User: The target's only tryptophan lies in a helix at the site this nanobody covers. The target is an ArsR family transcriptional regulator from Desulfuromonadales, possibly just one domain of it.

Target: MLSYILASILILFHAGARNVLNGALPTKEARLLKALGHPVRLLIVSRLIEQECCVGTLWNRLGLNQAETSRHLALLRRVGAVETVRQGRNICYRVNSSVTRRLVSALQKSAD

Starting nanobody: QVKLQESGGGLVQPGGSLRLSCASSVPLASYYVTGWYRQAPGKQRELVAGISSDGSTNYADSVKGRFTISRDDAKNTVFLQMNSLTTEDTAVYYCNAKRFLYASIFEYWGQGTQVTVSS

The two are predicted to dock like this:
Amino acid sequence: MLSYILASILILFHAGARNVLNGALPTKEARLLKALGHPVRLLIVSRLIEQECCVGTLWNRLGLNQAETSRHLALLRRVGAVETVRQGRNICYRVNSSVTRRLVSALQKSAD
Amino acid sequence: QVKLQESGGGLVQPGGSLRLSCASSVPLASYYVTGWYRQAPGKQRELVAGISSDGSTNYADSVKGRFTISRDDAKNTVFLQMNSLTTEDTAVYYCNAKRFLYASIFEYWGQGTQVTVSS
């Protein structure tokens, strides 16, 4: 009885530990990676890591469509990759996520 | 090394047309976007038009319907057809191209070509 219960707990710990070690059901990390796995969103994040930027100038600096850029910013904010910073009447964005910064850094360091 | 060379600027009357060209020393497919910025005296440089590697285009509101960006990959050249010009279009026009490599943005500029709209 007791050893069977302990063995069952160990099996559940292996399955649960994998999920727990990557966060509760690794949905948070998976959503972040999915959001970064888009060319436009990766461009936006890479630019904001260099310097935070207000939405009114970001699309101009990237050479991208304004409405498209705003939609991608909303998606990035939803997953915690960027946060809004209010500067007067302007909405500006910055990357406050250390995971996001490390992921982008890893891509930059793979240049060889 | 990447080099961009503009041509086609000049003096034109209001309502007239000009076509700008930007020749690239490397294939246009190596850029994620190529396009044109302009800077009028005393103003900040602003995006006029861009064309992405997939052919999609982007225009500033002030030029929509009047300007057309296009590209010729065989000639490594990007064009800006400017119609119905007004004095507000007077500026130095700069060719610009951007690469995205290893999560880094690399930007290249031409030297600029003057466009003057004057009666």

How do the two meet?

Reply: The structures are computed, and so is every effect on binding; nothing here is measured. Numbering runs sequentially along each chain, not by an antibody scheme. The nanobody's framework lies against that tryptophan, the target's W59, and its neighbor N60. CDR1 and CDR2 meet target residues 62 to 65, while CDR3 reaches the helix bearing L43 and the chain's end around Q108.

User: The first round's mutation is N58D. The binder's N58, in CDR2, hydrogen-bonds to the target's L64 backbone and rests against N65. What happens?

Reply: Predicted binding is much weaker, and no reliable pose emerges. Aspartate cannot donate a hydrogen bond as the amide can, which may matter beside this loop. The starting design remains the running best.

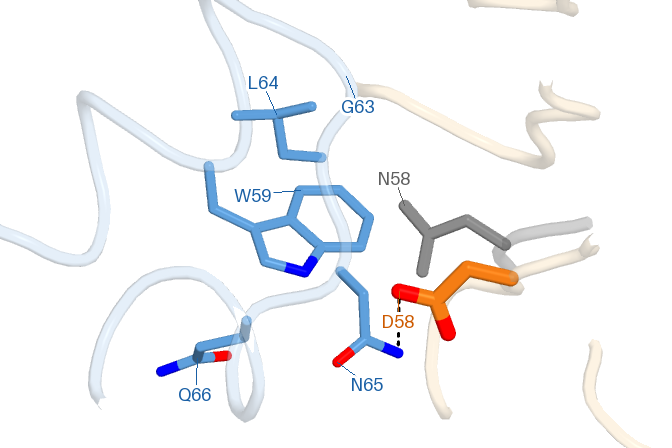
N58D near target G63, L64 and N65, with the old side chain gray, the new one orange and target residues blue. Dashes in these pictures mark polar contacts in a single prediction; the text goes by what most predictions agree on, which may be fewer bonds.

User: What about A103T in CDR3? The alanine touches the target's L107, and its backbone hydrogen-bonds to S46 and Q108.

Reply: The design is far less likely to bind, by the model, which cannot place it confidently. Perhaps a side chain branching so near the backbone disturbs those bonds.

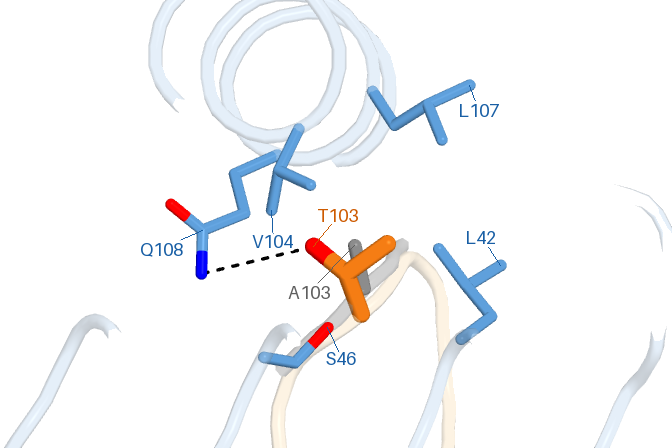
A103T beside target S46, L107 and Q108.

User: Next is Y102R, replacing a CDR3 tyrosine that lies against the target's Q108, S110 and A111.

Reply: Predicted affinity is higher, and this becomes the running best. Arginine contacts Q108, with a hydrogen bond between their backbones, and forms a salt bridge to the target's D112. A long, positive side chain probably suits this acidic end of the target.

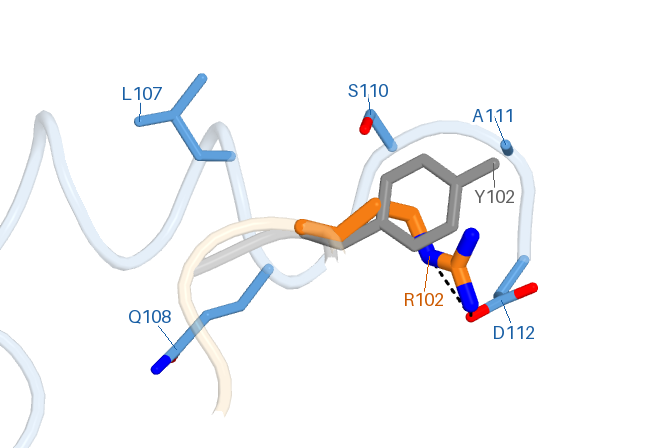
Y102R with target Q108, A111 and D112.

User: And I105Y? That CDR3 isoleucine sits against the target's L43 and R47.

Reply: It is predicted to diminish binding. Tyrosine keeps both contacts and adds the target's L62, and both it and the binder's K98 hydrogen-bond to the R61 backbone. However, the binder's L47 loses target W59 and G63, and its N58 stops packing against L64. Fitting the tyrosine may shift the nanobody at a cost elsewhere.

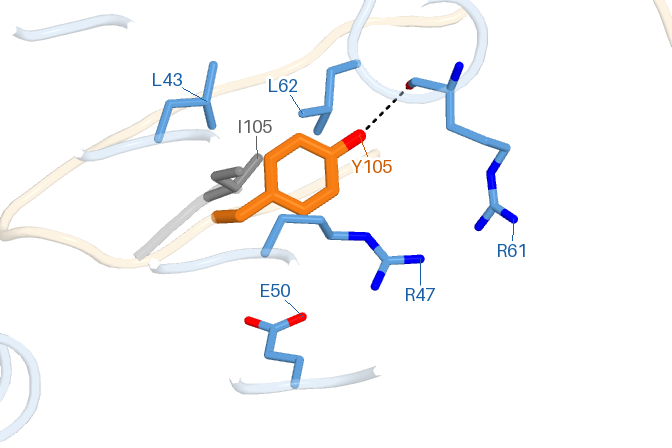
I105Y among target L43, R47, R61 and L62.

User: How does F100W+A103L fare? In CDR3, F100 covers the target's L42, L43 and S46, while A103 touches L107 and bonds to S46 and Q108.

Reply: Predicted binding is much weaker. Tryptophan retains L42 and L43, leucine meets the target's V104, L107 and Q108 and keeps the Q108 bond, and the binder's R102 gains A111. Both mutated positions lose S46, possibly because the added bulk lifts the loop, but this round cannot separate their effects.

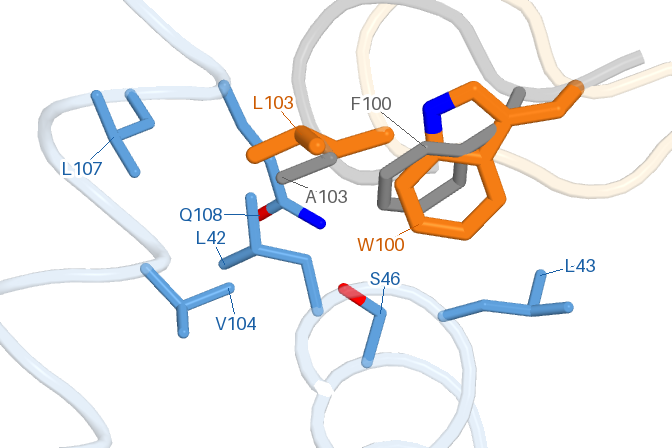
F100W+A103L with target L42, L43, S46 and L107.

User: Take R102K+I105F. The arginine has its Q108 contacts and D112 salt bridge, and the isoleucine touches target L43 and R47.

Reply: Predicted affinity is about the same, so the running best stands. Lysine contacts Q108 and D112 without the salt bridge, and hydrogen-bonds to the target's S110 backbone. Phenylalanine spreads over L43, S46, R47 and L62. The binder's L47 gains a backbone bond to N60, while its A103 loses the one to S46. Gains and losses may cancel.

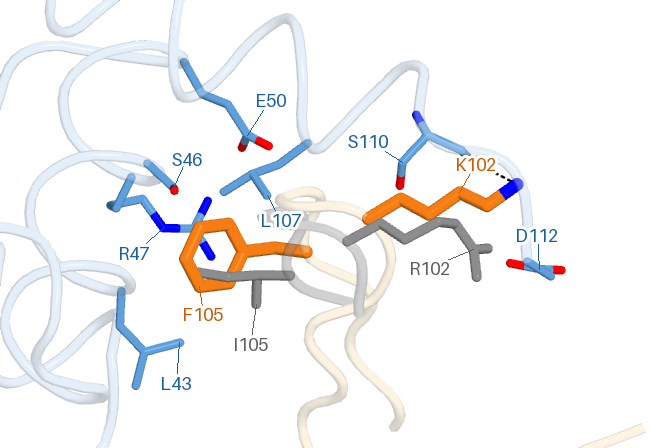
R102K+I105F with target L43, R47, S110 and D112.

User: What does Y32P+A103L do? Y32, in CDR1, touches the target's L43 and hydrogen-bonds to its L62 backbone. A103 still sits by S46, L107 and Q108.

Reply: By the model, it is much less likely to bind, with no dependable pose. Proline gives up the aromatic ring and constrains the backbone, though the leucine could also be responsible.

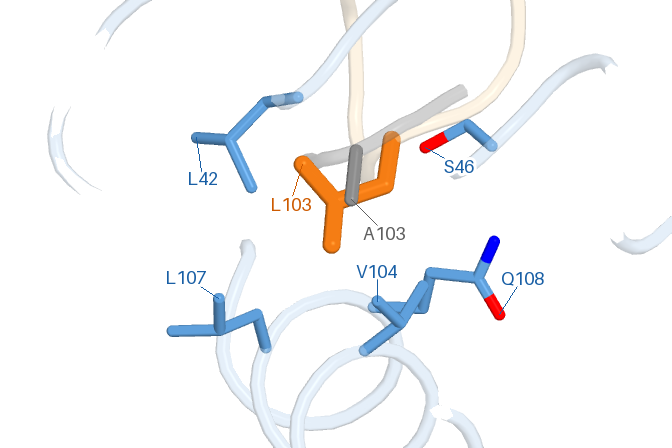
The A103L mutation beside target S46, V104 and L107.

User: And Y32F alone, removing just the hydroxyl from the ring that meets target L43 and L62?

Reply: Predicted binding is weaker. The ring contacts L43 and L64, and the binder's V33 picks up G63, but the hydrogen bond to L62 is gone. The hydroxyl seems useful in this design.

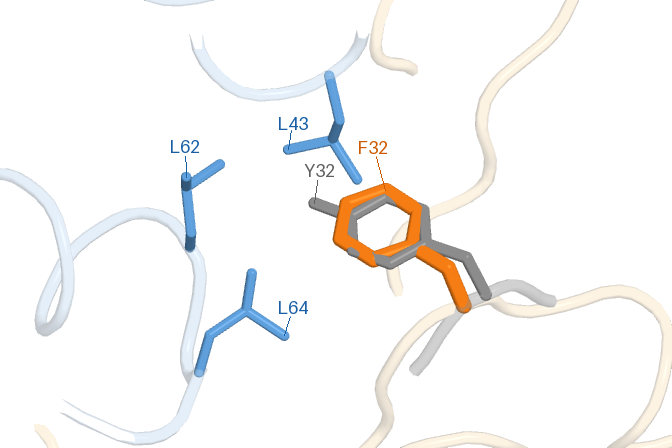
Y32F near target L43, L62 and L64.

User: Then comes F100L, at the phenylalanine over the target's L42, L43 and S46.

Reply: Predicted affinity is far lower, and the model finds no convincing placement. Leucine is hydrophobic too, so the patch probably needs the size and flat shape of the phenyl ring.

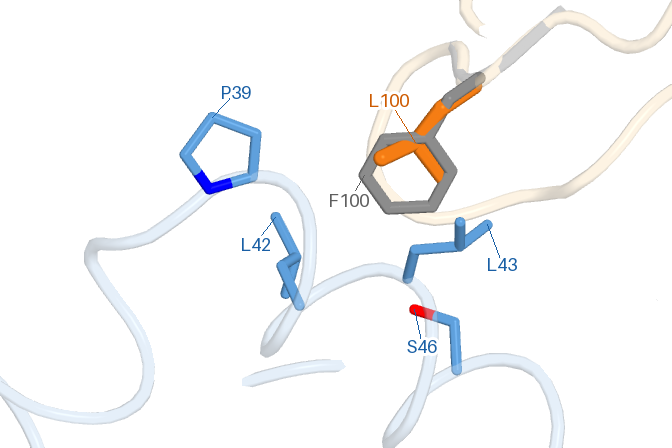
F100L against target P39, L42, L43 and S46.

User: What of Y32S+K98L? The tyrosine meets target L43 and L62, and the CDR3 lysine also leans on L62.

Reply: The pair is predicted to diminish binding sharply, leaving no trustworthy pose. Shortening both side chains may uncover the target's leucines, but neither mutation can be singled out.

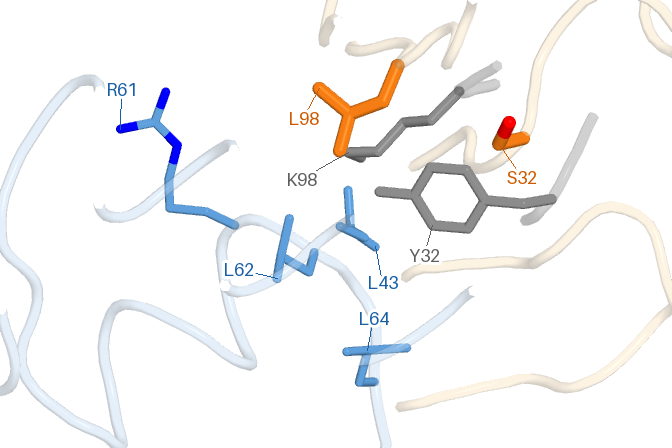
Y32S+K98L around target L43, R61 and L62.

User: How about K98F+A103L, changing the lysine on target L62 and the alanine by S46, L107 and Q108?

Reply: Predicted binding is far weaker. The placement is too uncertain to yield contacts that explain why, and either mutation could be the cause.

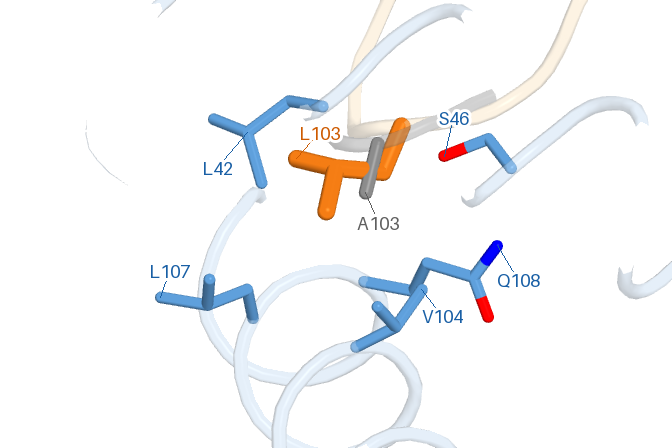
The A103L mutation with target L42, L107 and Q108.

User: Now R102I, at the arginine that contacts the target's Q108 and pairs with D112.

Reply: This design is much less likely to bind, by the model, and has no credible pose. Tyrosine, arginine and lysine all offer reach and a polar tip. Short, branched isoleucine has neither, which may explain the drop.

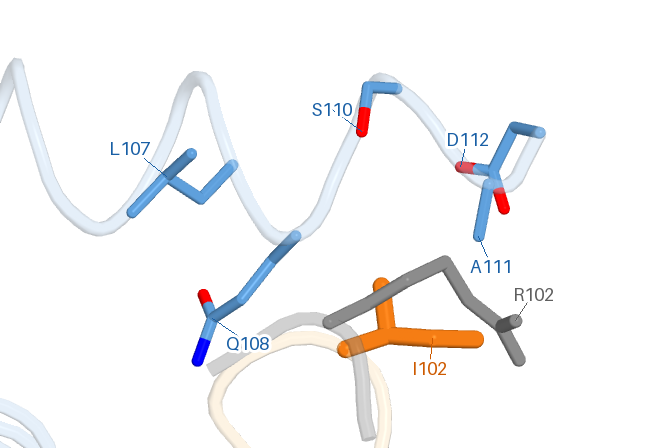
R102I near target Q108, S110 and D112.

User: What happens with A103Y+I105T? The alanine has target S46, L107 and Q108, and the isoleucine has L43 and R47.

Reply: Predicted binding is stronger, and both mutations join Y102R in the running best. Tyrosine lies along L107, Q108 and A111, keeping the Q108 backbone bond but not the one to S46. Threonine trades L43 for the target's E50, bonding through both side chain and backbone, and still touches R47. The binder's R102 gains A111, while its L47 loses W59. Broader packing and a polar partner for E50 are both plausible causes, and the credit belongs to the pair.

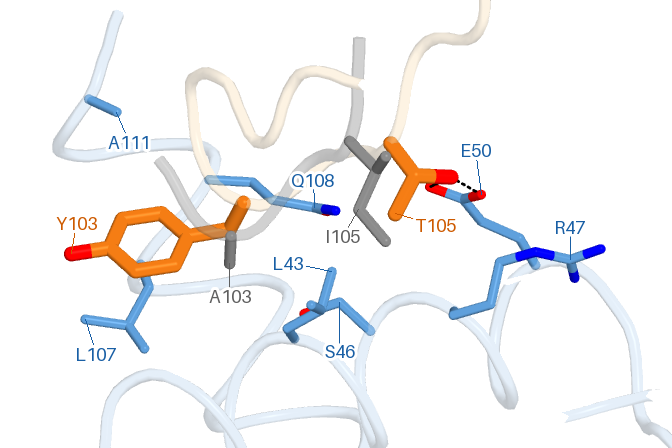
A103Y+I105T with target R47, E50, L107, Q108 and A111.

User: Next is N58T. The asparagine bonds to the target's L64 backbone and touches L64 and N65.

Reply: Predicted affinity is much lower, with no well-defined pose. Threonine may be too short to make the bond. Taken with aspartate, this suggests that both the amide's reach and its chemistry matter.

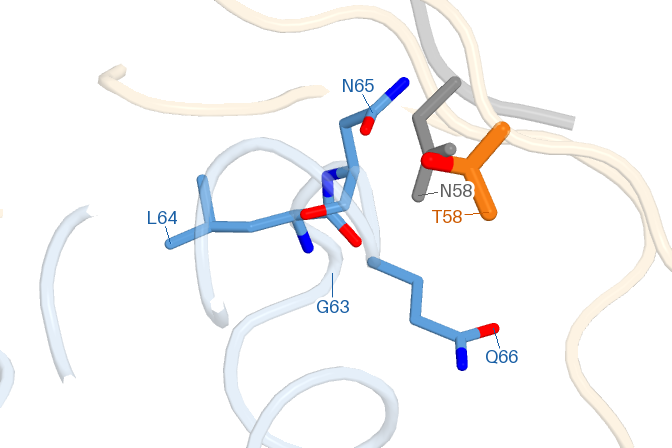
N58T beside target G63, L64, N65 and Q66.

User: And N58T+Y103V, changing that asparagine by L64 and N65 along with the tyrosine on target L107, Q108 and A111?

Reply: Together they are predicted to diminish binding greatly. Threonine touches L64 and N65 without the hydrogen bond. Valine keeps L107 and Q108 and regains the S46 backbone bond, but misses A111. The binder's S104 loses its bond to Q108, and its T105 loses packing and a backbone bond with E50. N58T alone already causes a large drop, so valine's share is unclear.

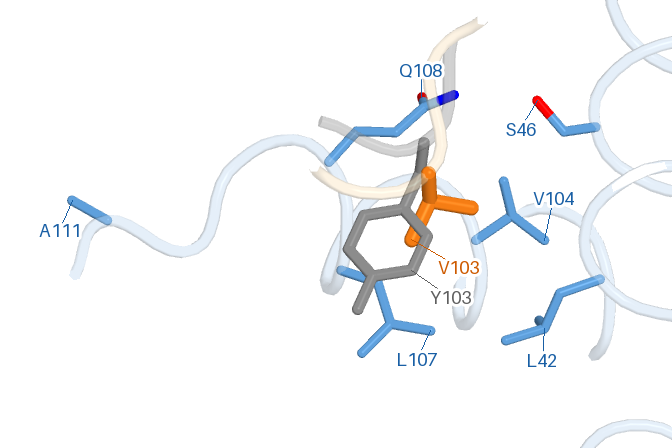
The Y103V mutation among target S46, L107, Q108 and A111.

User: What about S104R? This CDR3 serine hydrogen-bonds to the target's Q108.

Reply: It is predicted to boost binding greatly and enters the running best. The arginine lies against Q108 and forms a salt bridge with D112, while the binder's R102 now touches only A111. Position 104 may be the better place from which to reach that charge. The binder's Y32 loses its bond to L62, so that bond appears dispensable here.

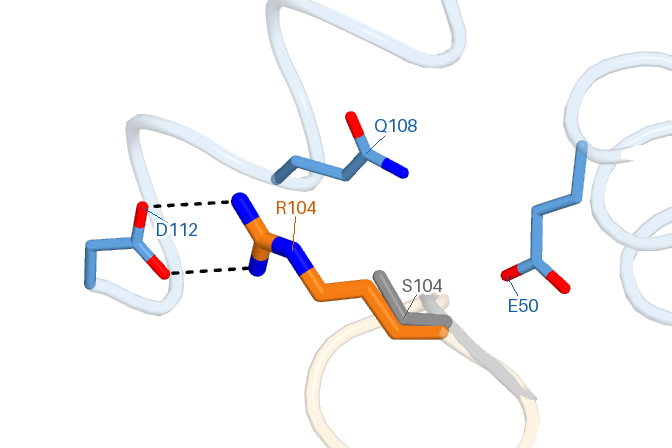
S104R with target E50, Q108 and D112.

User: And F100W by itself, where phenylalanine covers the target's L42, L43 and S46?

Reply: Predicted binding is much weaker. Tryptophan holds L42 and L43 but loses S46, and the binder's K98 comes off L62. The larger ring probably displaces its neighbors, and it may have contributed to the drop with F100W+A103L too.

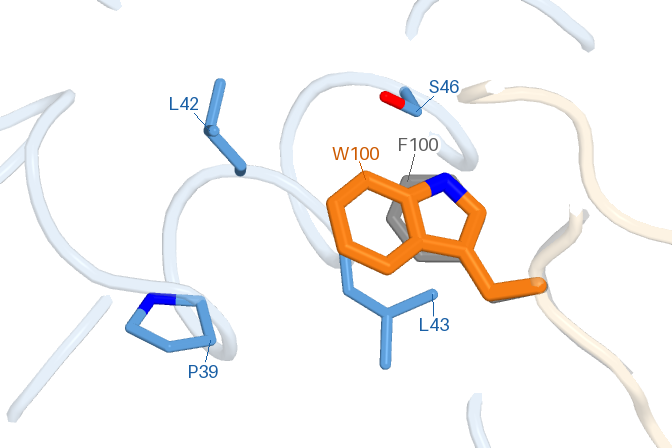
F100W over target P39, L42, L43 and S46.

User: Which design comes out best overall?

Reply: The one carrying Y102R+A103Y+S104R+I105T, all in CDR3. Its predicted binding is far stronger than the starting design's, and its modelled interface is confident.

Final nanobody: QVKLQESGGGLVQPGGSLRLSCASSVPLASYYVTGWYRQAPGKQRELVAGISSDGSTNYADSVKGRFTISRDDAKNTVFLQMNSLTTEDTAVYYCNAKRFLRYRTFEYWGQGTQVTVSS

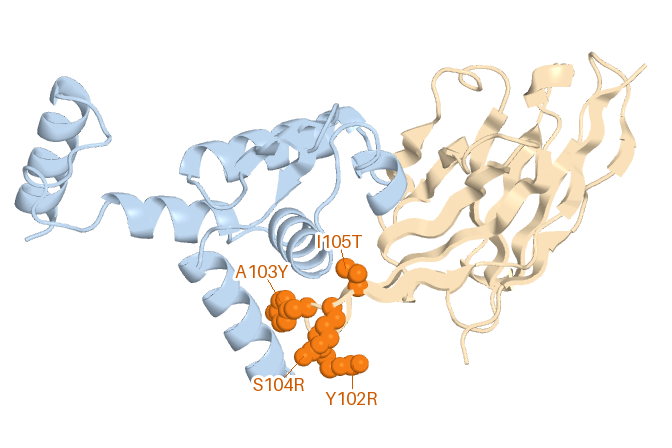
The whole final complex, with the target pale blue, the binder pale orange and side chains that differ from the start as orange spheres.

User: So what does this target want from a binder?

Reply: The predictions favor phenylalanine at binder position 100 over the target's L42, L43 and S46, and asparagine at 58 bonding to its L64 backbone. Tyrosine at 32 covers L43 and L64. The binder's K98 rests on L62, and its framework Y37 and L47 hold N60, though none of these three is changed in isolation.

At the target's far end, they favor arginine at 104 to pair with D112, and a long, polar-tipped residue at 102, preferably arginine. Tyrosine at 103 along L107 to A111 is favored together with threonine at 105 bonding to E50.

They disfavor leucine or tryptophan at 100, aspartate or threonine at 58, isoleucine at 102, threonine at 103, tyrosine at 105 and phenylalanine at 32. Leucine or valine at 103, proline or serine at 32, and hydrophobic replacements at 98 are also suspect, although they appear only alongside other mutations.